User: The target is a cytochrome b5 heme-binding domain-containing protein from Aspergillaceae: MPTPNNNLDPPRYDPISFEELTQSDGSHPNRPILVAIKGVVFDVSSNPAFAPGGCYHVFAGKDASHAMACSSRNPKDCTAECHDIGDAEQTILDEWFECYRRKYNIVGTVMEGDQDEREDADTEDIF

The starting minibinder is: SMTEEEKIVAKAVKIIERLGYAHPPEASPKVAELVLERVLKFSKKELEKRGVPAKISKELKKEVKKIIRELKAQ

The predicted pose of the binder on its target:
């Protein structure tokens, strides 16, 4: 059973860009290690499993939602997309989220649409 | 020393790791239980894809059922 961290900061929900998330992957000694789960960004720097060489380094600097739902350590599964998961996978994801919420500071939320420069919605086709 | 619950979770984690699944560094008993219940739903073919020979898949599932019962008893 995970041990709660009674010294957690109040949650912060500031938007965090995709670029800031991906830079926070443990490769930069002056940056925290961040993991996004269900759109929420956690600071997991206190846990060496997320550092380079750790068993969960694959999640560092990524949205781990789909991978955690599927219990996967494949980097290709580290996406925010969860519309294709079943009830058991959703329950597993929710339990991972709750474990992290008790253990790690929430430092922001994933900025929606950051990777897409608005190249689609307002551009009309001549067709 | 380790509690009985911690010993049971450790057994679950070893199976989860053997099957190539992800687990948190401090997997909760509930997460361990839910991941192991997924193993029970796999066919022999699905377990073979994960490195479990068909000849031992029944024995693995028997061990998984025992661990799940022990986790629920906590």
């Amino acid at each position: 059973m995970p041990t709660p961290n009674n010294n957690l900061d109040p949650p912060r929900y500031d938007p965090i860009s995709f670029e800031e998330l991906t830079q926070s992957d443990g490769s930069h000694p002056n940056r925290p290690i961040l993991v996004a789960i269900k759109g929420v960004v956690f600071d997991v720097s206190s846990n060496p499993a997320f550092a380079p060489g750790g068993c969960y380094h694959v999640f560092a600097g990524k949205d781990a939602s789909h991978a955690m739902a599927c219990s996967s350590r494949n980097p290709k599964d580290c996406t925010a997309e969860c519309h294709d998961i079943g009830d058991a996978e959703q329950t597993i994801l929710d339990e991972w989220f709750e474990c992290y919420r008790r253990k790690y500071n929430i430092v922001g939320t994933v900025m929606e649409g950051d990777q897409d420069e608005r190249e689609d919605a307002d551009t009309e086709d001549i067709f | 020393s380790m509690t009985e619950e911690e010993k049971i979770v450790a057994k679950a984690v070893k199976i989860i790791e053997r099957l190539g699944y992800a687990h948190p560094p401090e997997a909760s008993p509930k997460v361990a239980e839910l991941v192991l219940e997924r193993v029970l739903k796999f066919s022999k073919k699905e377990l073979e894809k994960r490195g479990v020979p068909a000849k031992i898949s029944k024995e693995l599932k028997k061990e998984v059922k025992k661990i799940i019962r022990e986790l629920k008893a906590q």

Where do they meet?

Advisor: A binder loop and the following helix, helix 2, lie against the target's helical surface around Ile92, Glu95 and Trp96. The binder loop also hydrogen-bonds to target loop residues Tyr56 and Ser71. All structures and outcomes here are computed predictions, with nothing measured.

User: What does Y21I do?

Advisor: The modelled interface improves, making this mutant the running best. In the binder loop, Tyr21 rests against target Ser71, whereas the smaller isoleucine only grazes it. That contact doesn't explain the gain.

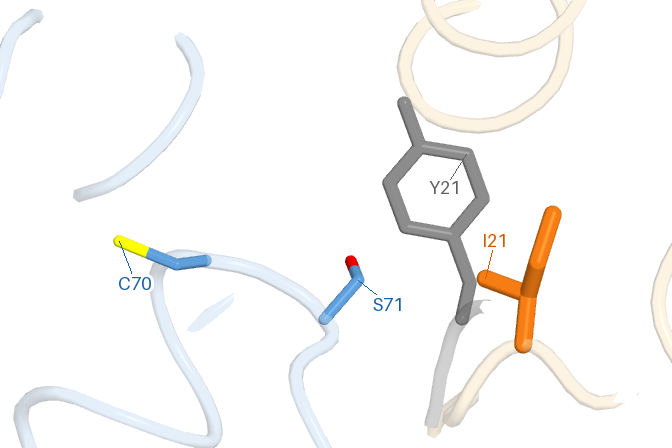
Y21I near target Cys70 and Ser71, with the old side chain gray, the new one orange and target residues blue. Here and below, any dashes link polar atoms that lie close in one sampled model; a bond that most other predictions lack is treated as absent in the text.

User: And P25M+S28Y+L34F?

Advisor: The modelled interface deteriorates sharply. In the running best, Pro25 lies against target Trp96, Cys99 and Tyr100, Ser28 hydrogen-bonds to target Glu95, and Leu34 in helix 2 meets target Ala88, Thr91 and Ile92. With all three enlarged, the binder has no reliable placement, and no single mutation can be blamed.

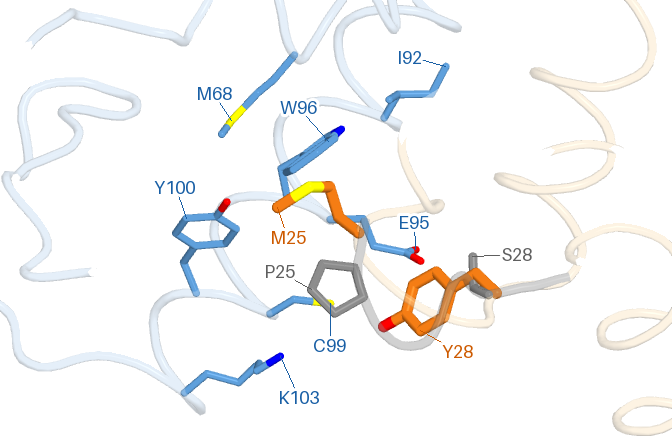
P25M and S28Y overlaid on the earlier pose, near target Glu95, Trp96 and Cys99.

User: What about S28Y alone?

Advisor: It is enough to make the modelled interface deteriorate greatly, leaving the pose uncertain. Ser28 hydrogen-bonds to target Glu95 through both backbone and side chain, and tyrosine probably carries its hydroxyl too far out to substitute.

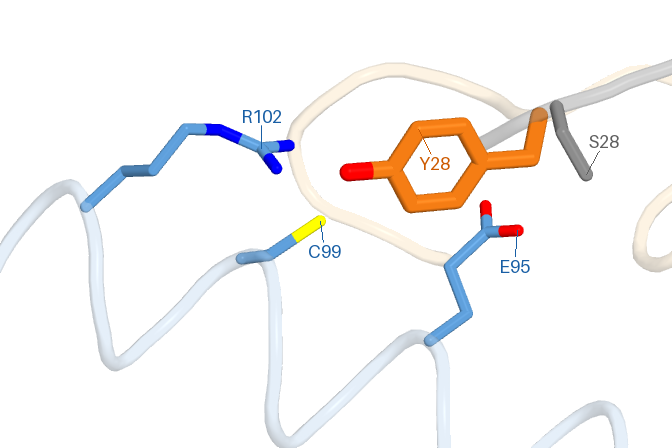
S28Y overlaid on the earlier pose, near target Glu95, Cys99 and Arg102.

User: How does E26D+V35S+R38K fare?

Advisor: The modelled interface improves, and all three mutations join the running best. In the loop, Glu26 only brushes target Glu95 and Arg102, while the shorter Asp26 touches target Pro2 and forms a salt bridge with target Lys103. In helix 2, Ser35 gives up valine's contact with target Ile92. Lys38 rests on target Ser71, without arginine's hydrogen bonds to target Cys70 and Ser71 or its salt bridge to target Glu89. The new charge pair may outweigh these losses, but its effect isn't isolated.

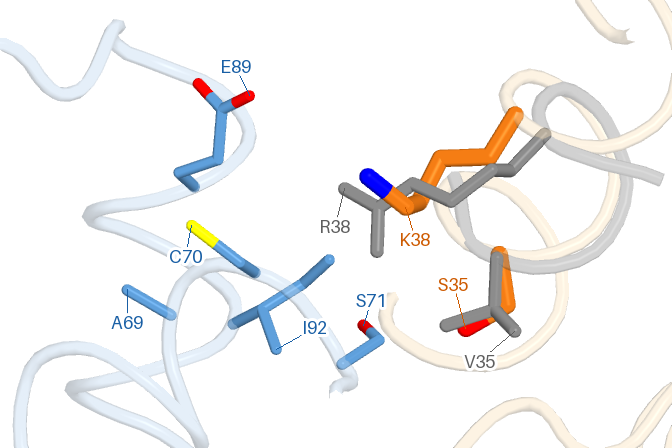
R38K and V35S near target Cys70, Ser71, Glu89 and Ile92.

User: What happens with I21V+P29L+L34H?

Advisor: This mutant's modelled interface deteriorates severely, with no dependable pose. Beforehand, Ile21 hardly reaches the target and Pro29 has no consistent contact. Putting polar histidine where Leu34 meets target Ala88, Thr91 and Ile92 is one plausible cause; losing proline's rigidity in helix 2 is another.

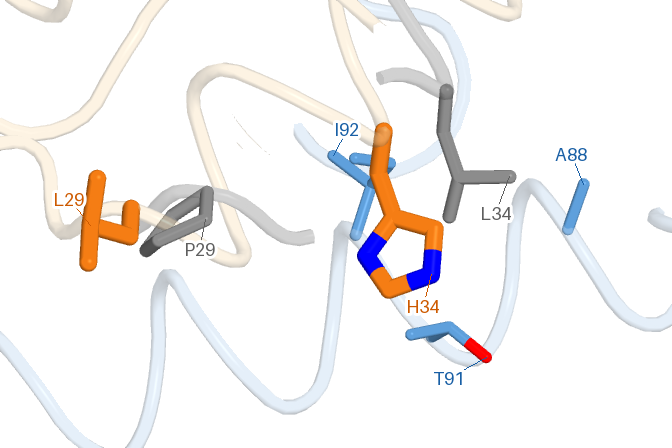
L34H and P29L with target Ala88, Thr91 and Ile92.

User: How about S28Q?

Advisor: The modelled interface deteriorates markedly. Ser28 only skims target Glu95 in the current running best, and glutamine skims target Glu95 and Arg102. These contacts explain little, though the tyrosine result also suggests that the loop needs a small residue here.

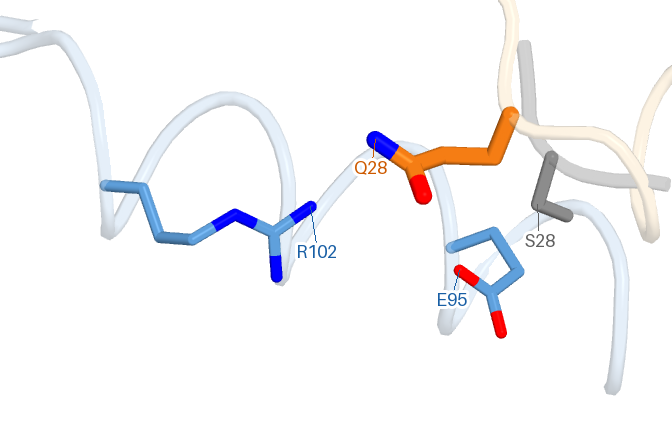
S28Q beside target Glu95 and Arg102.

User: What does P24Q do?

Advisor: It makes the modelled interface deteriorate steeply. Pro24 sits against target Trp96 and Cys99, whereas the mutant cannot be placed with confidence. Flexible, polar glutamine probably replaces neither proline's nonpolar ring nor its restraint on the loop.

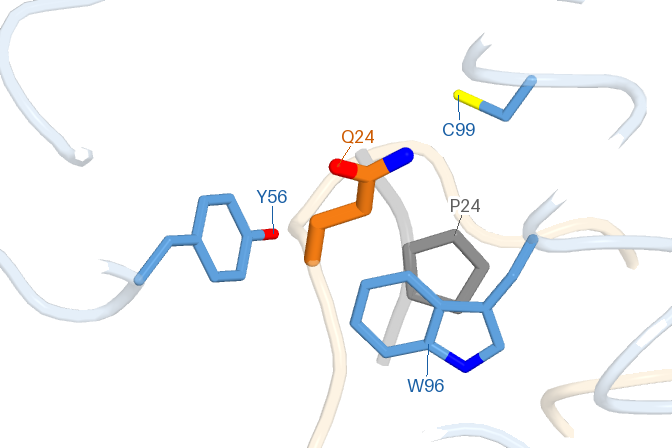
P24Q overlaid on the earlier pose, near target Tyr56, Trp96 and Cys99.

User: And A22L+P24L+L34M?

Advisor: The modelled interface deteriorates greatly, and no clear pose emerges. Ala22 normally makes a backbone-to-backbone hydrogen bond with target Ser71 and nestles against target Arg73 and Trp96. The packing residues Pro24 and Leu34 change with it, so the cause is unresolved. All the replacements are nonpolar, which suggests that shape matters too.

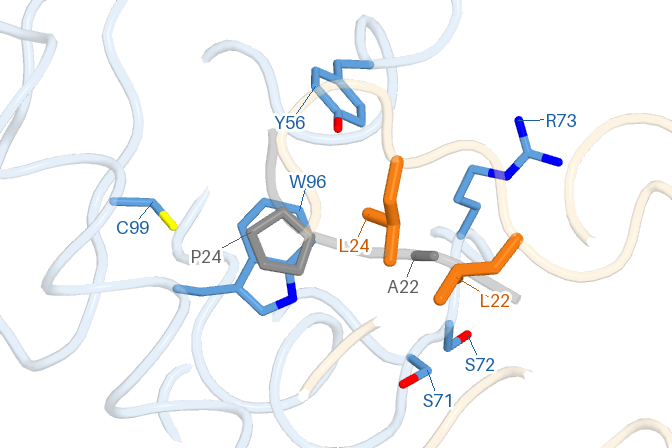
A22L and P24L near target Ser71, Arg73, Trp96 and Cys99.

User: What about I21V by itself?

Advisor: Here the modelled interface deteriorates, though less than in the triple mutant containing it. Isoleucine grazes target Ser71, and valine, one carbon smaller, grazes target Ser71 and Arg73. Such faint contacts leave the preference unexplained.

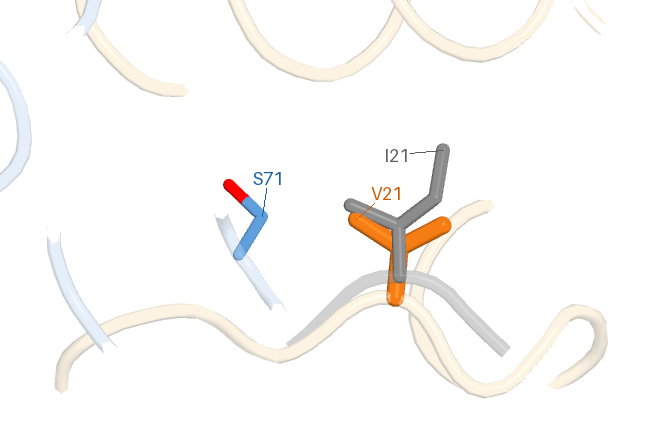
I21V beside target Ser71.

User: How does H23D fare?

Advisor: The modelled interface deteriorates sharply, and the binder's placement becomes uncertain. His23 hydrogen-bonds to target Tyr56 through its backbone, which aspartate could in principle also do. The negative charge or an altered loop shape may be responsible.

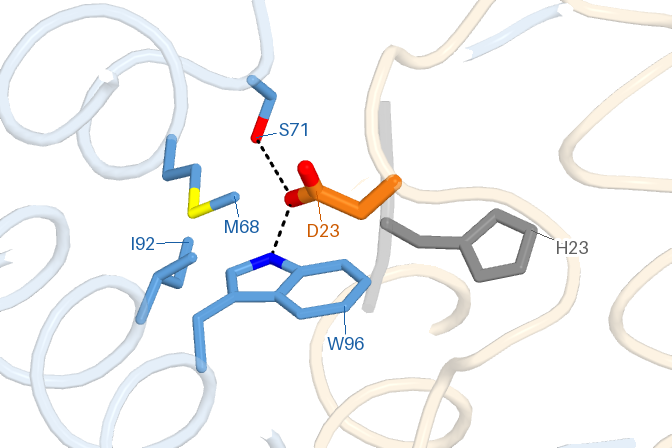
H23D with target Met68, Ser71, Ile92 and Trp96.

User: What happens with S35I?

Advisor: The modelled interface improves, and Ile35 enters the running best. Serine has no stable target contact, while isoleucine reaches target Ile92, plausibly extending the hydrophobic patch beside binder Leu34. The loop's contacts shift as well: Ile21 settles against target Ser71, Pro25 gains target Trp96, and Pro24 trades target Cys99 for Glu95.

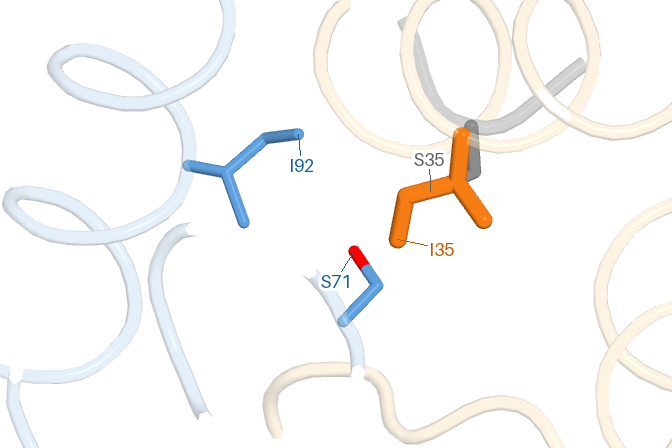
S35I with target Ser71 and Ile92.

User: And I21W+A22H+V31Y?

Advisor: With these, the modelled interface deteriorates severely. In the running best, Ile21 and Ala22 touch target Ser71, Ala22 also meets target Trp96, and Val31 in helix 2 lies against target Ile92 and Glu95. The mutant has no trustworthy pose, perhaps because the three aromatic side chains together crowd a close fit.

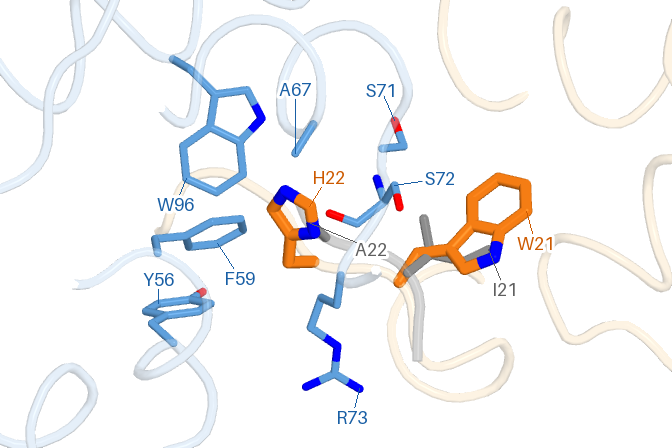
A22H and I21W near target Ser71, Arg73 and Trp96.

User: What does P24K do?

Advisor: The modelled interface deteriorates by a wide margin. Pro24 lies against target Glu95 and Trp96, and although lysine could in principle pair with that glutamate, no convincing pose results. As with glutamine, the loss of the compact, rigid ring is the likely problem.

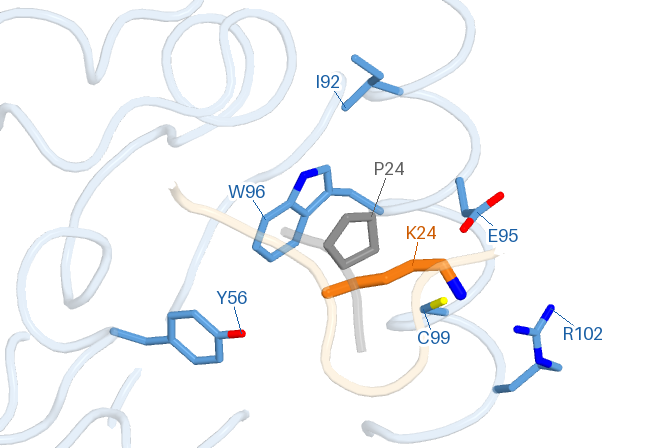
P24K overlaid on the earlier pose, near target Glu95, Trp96 and Cys99.

User: How about P25D?

Advisor: The modelled interface deteriorates. Aspartate exchanges proline's packing against target Trp96 and Cys99 for a salt bridge with target Lys103. Elsewhere, Asp26 loses target Pro2, Ile35 loses target Ile92, and Lys38 swaps its current salt bridge with target Glu89 for a hydrogen bond to the backbone of target Cys70. The new charge pair apparently cannot repay those losses.

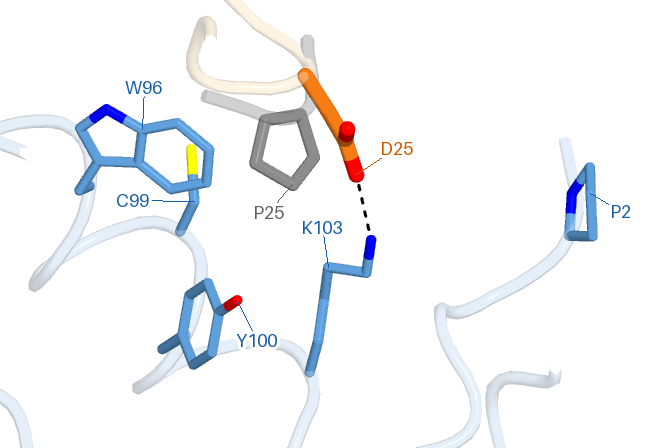
P25D near target Trp96, Cys99 and Lys103.

User: What comes of H23L+P25Q+L34W?

Advisor: The modelled interface deteriorates heavily, leaving no reliable pose. His23 normally bonds to target Tyr56, Pro25 covers target Trp96 and Cys99, and Leu34 fits against target Ala88, Thr91 and Ile92. Tryptophan may be too bulky there, but either loop mutation could also be responsible.

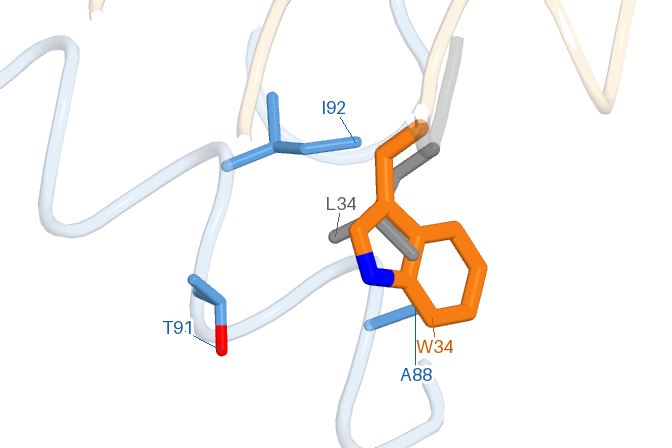
L34W with target Ala88, Thr91 and Ile92.

User: And A22S?

Advisor: Although just one oxygen is added, the modelled interface deteriorates greatly. Serine keeps the backbone hydrogen bond with target Ser71 and adds a bond to the backbone of target Ser72. However, alanine's packing against target Ser71 and Trp96 disappears, and Asp26 loses target Pro2. This spot seems to suit a plain methyl group better than a hydroxyl.

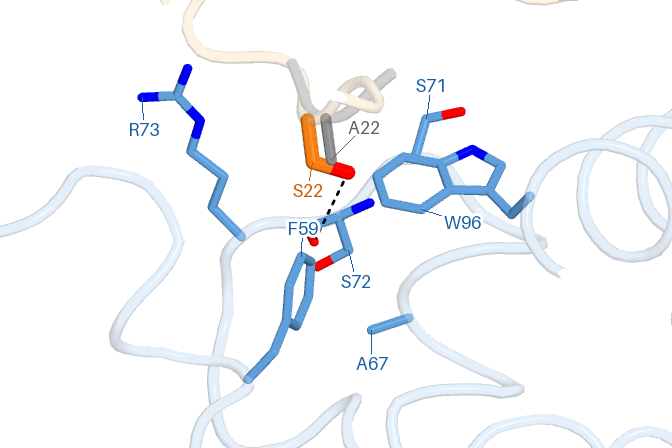
A22S near target Ser71, Ser72 and Trp96.

User: Which design ranks best overall?

Advisor: The one carrying Y21I+E26D+V35I+R38K relative to the start. Its modelled interface improves greatly on the starting one and is predicted with confidence.

Its sequence is: SMTEEEKIVAKAVKIIERLGIAHPPDASPKVAELILEKVLKFSKKELEKRGVPAKISKELKKEVKKIIRELKAQ

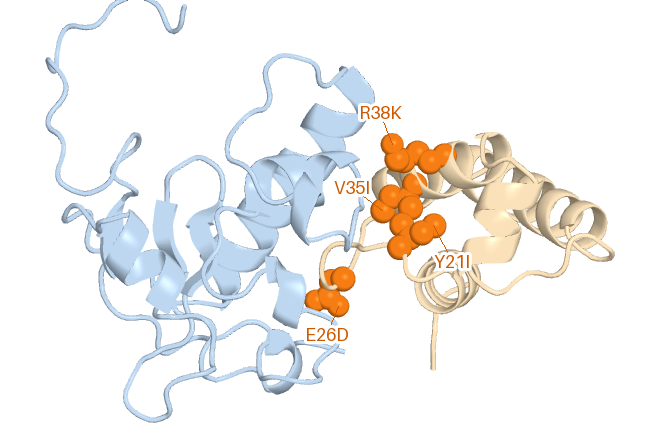
The final complex, with the target pale blue, the binder pale orange and side chains that differ from the start as orange spheres.

User: What does this target want from a binder?

Advisor: The predictions favor a compact loop against target Trp96, with tiny, nonpolar Ala22 and rigid Pro24 and Pro25. The backbones of Ala22 and His23 hydrogen-bond to target Ser71 and Tyr56 respectively, and small Ser28 bonds to target Glu95. At binder position 21, isoleucine ranks above tyrosine and valine.

On helix 2, they favor aliphatic Val31, Leu34 and Ile35 around target Ile92, although only position 35 is varied alone. Asp26 near target Pro2 and Lys38 paired with target Glu89 flank the interface, with support only from a combined mutant.

The predictions argue against larger residues at binder positions 22 and 28, aspartate at 23, and polar or charged replacements for either loop proline, even when a replacement offers a new hydrogen bond or salt bridge.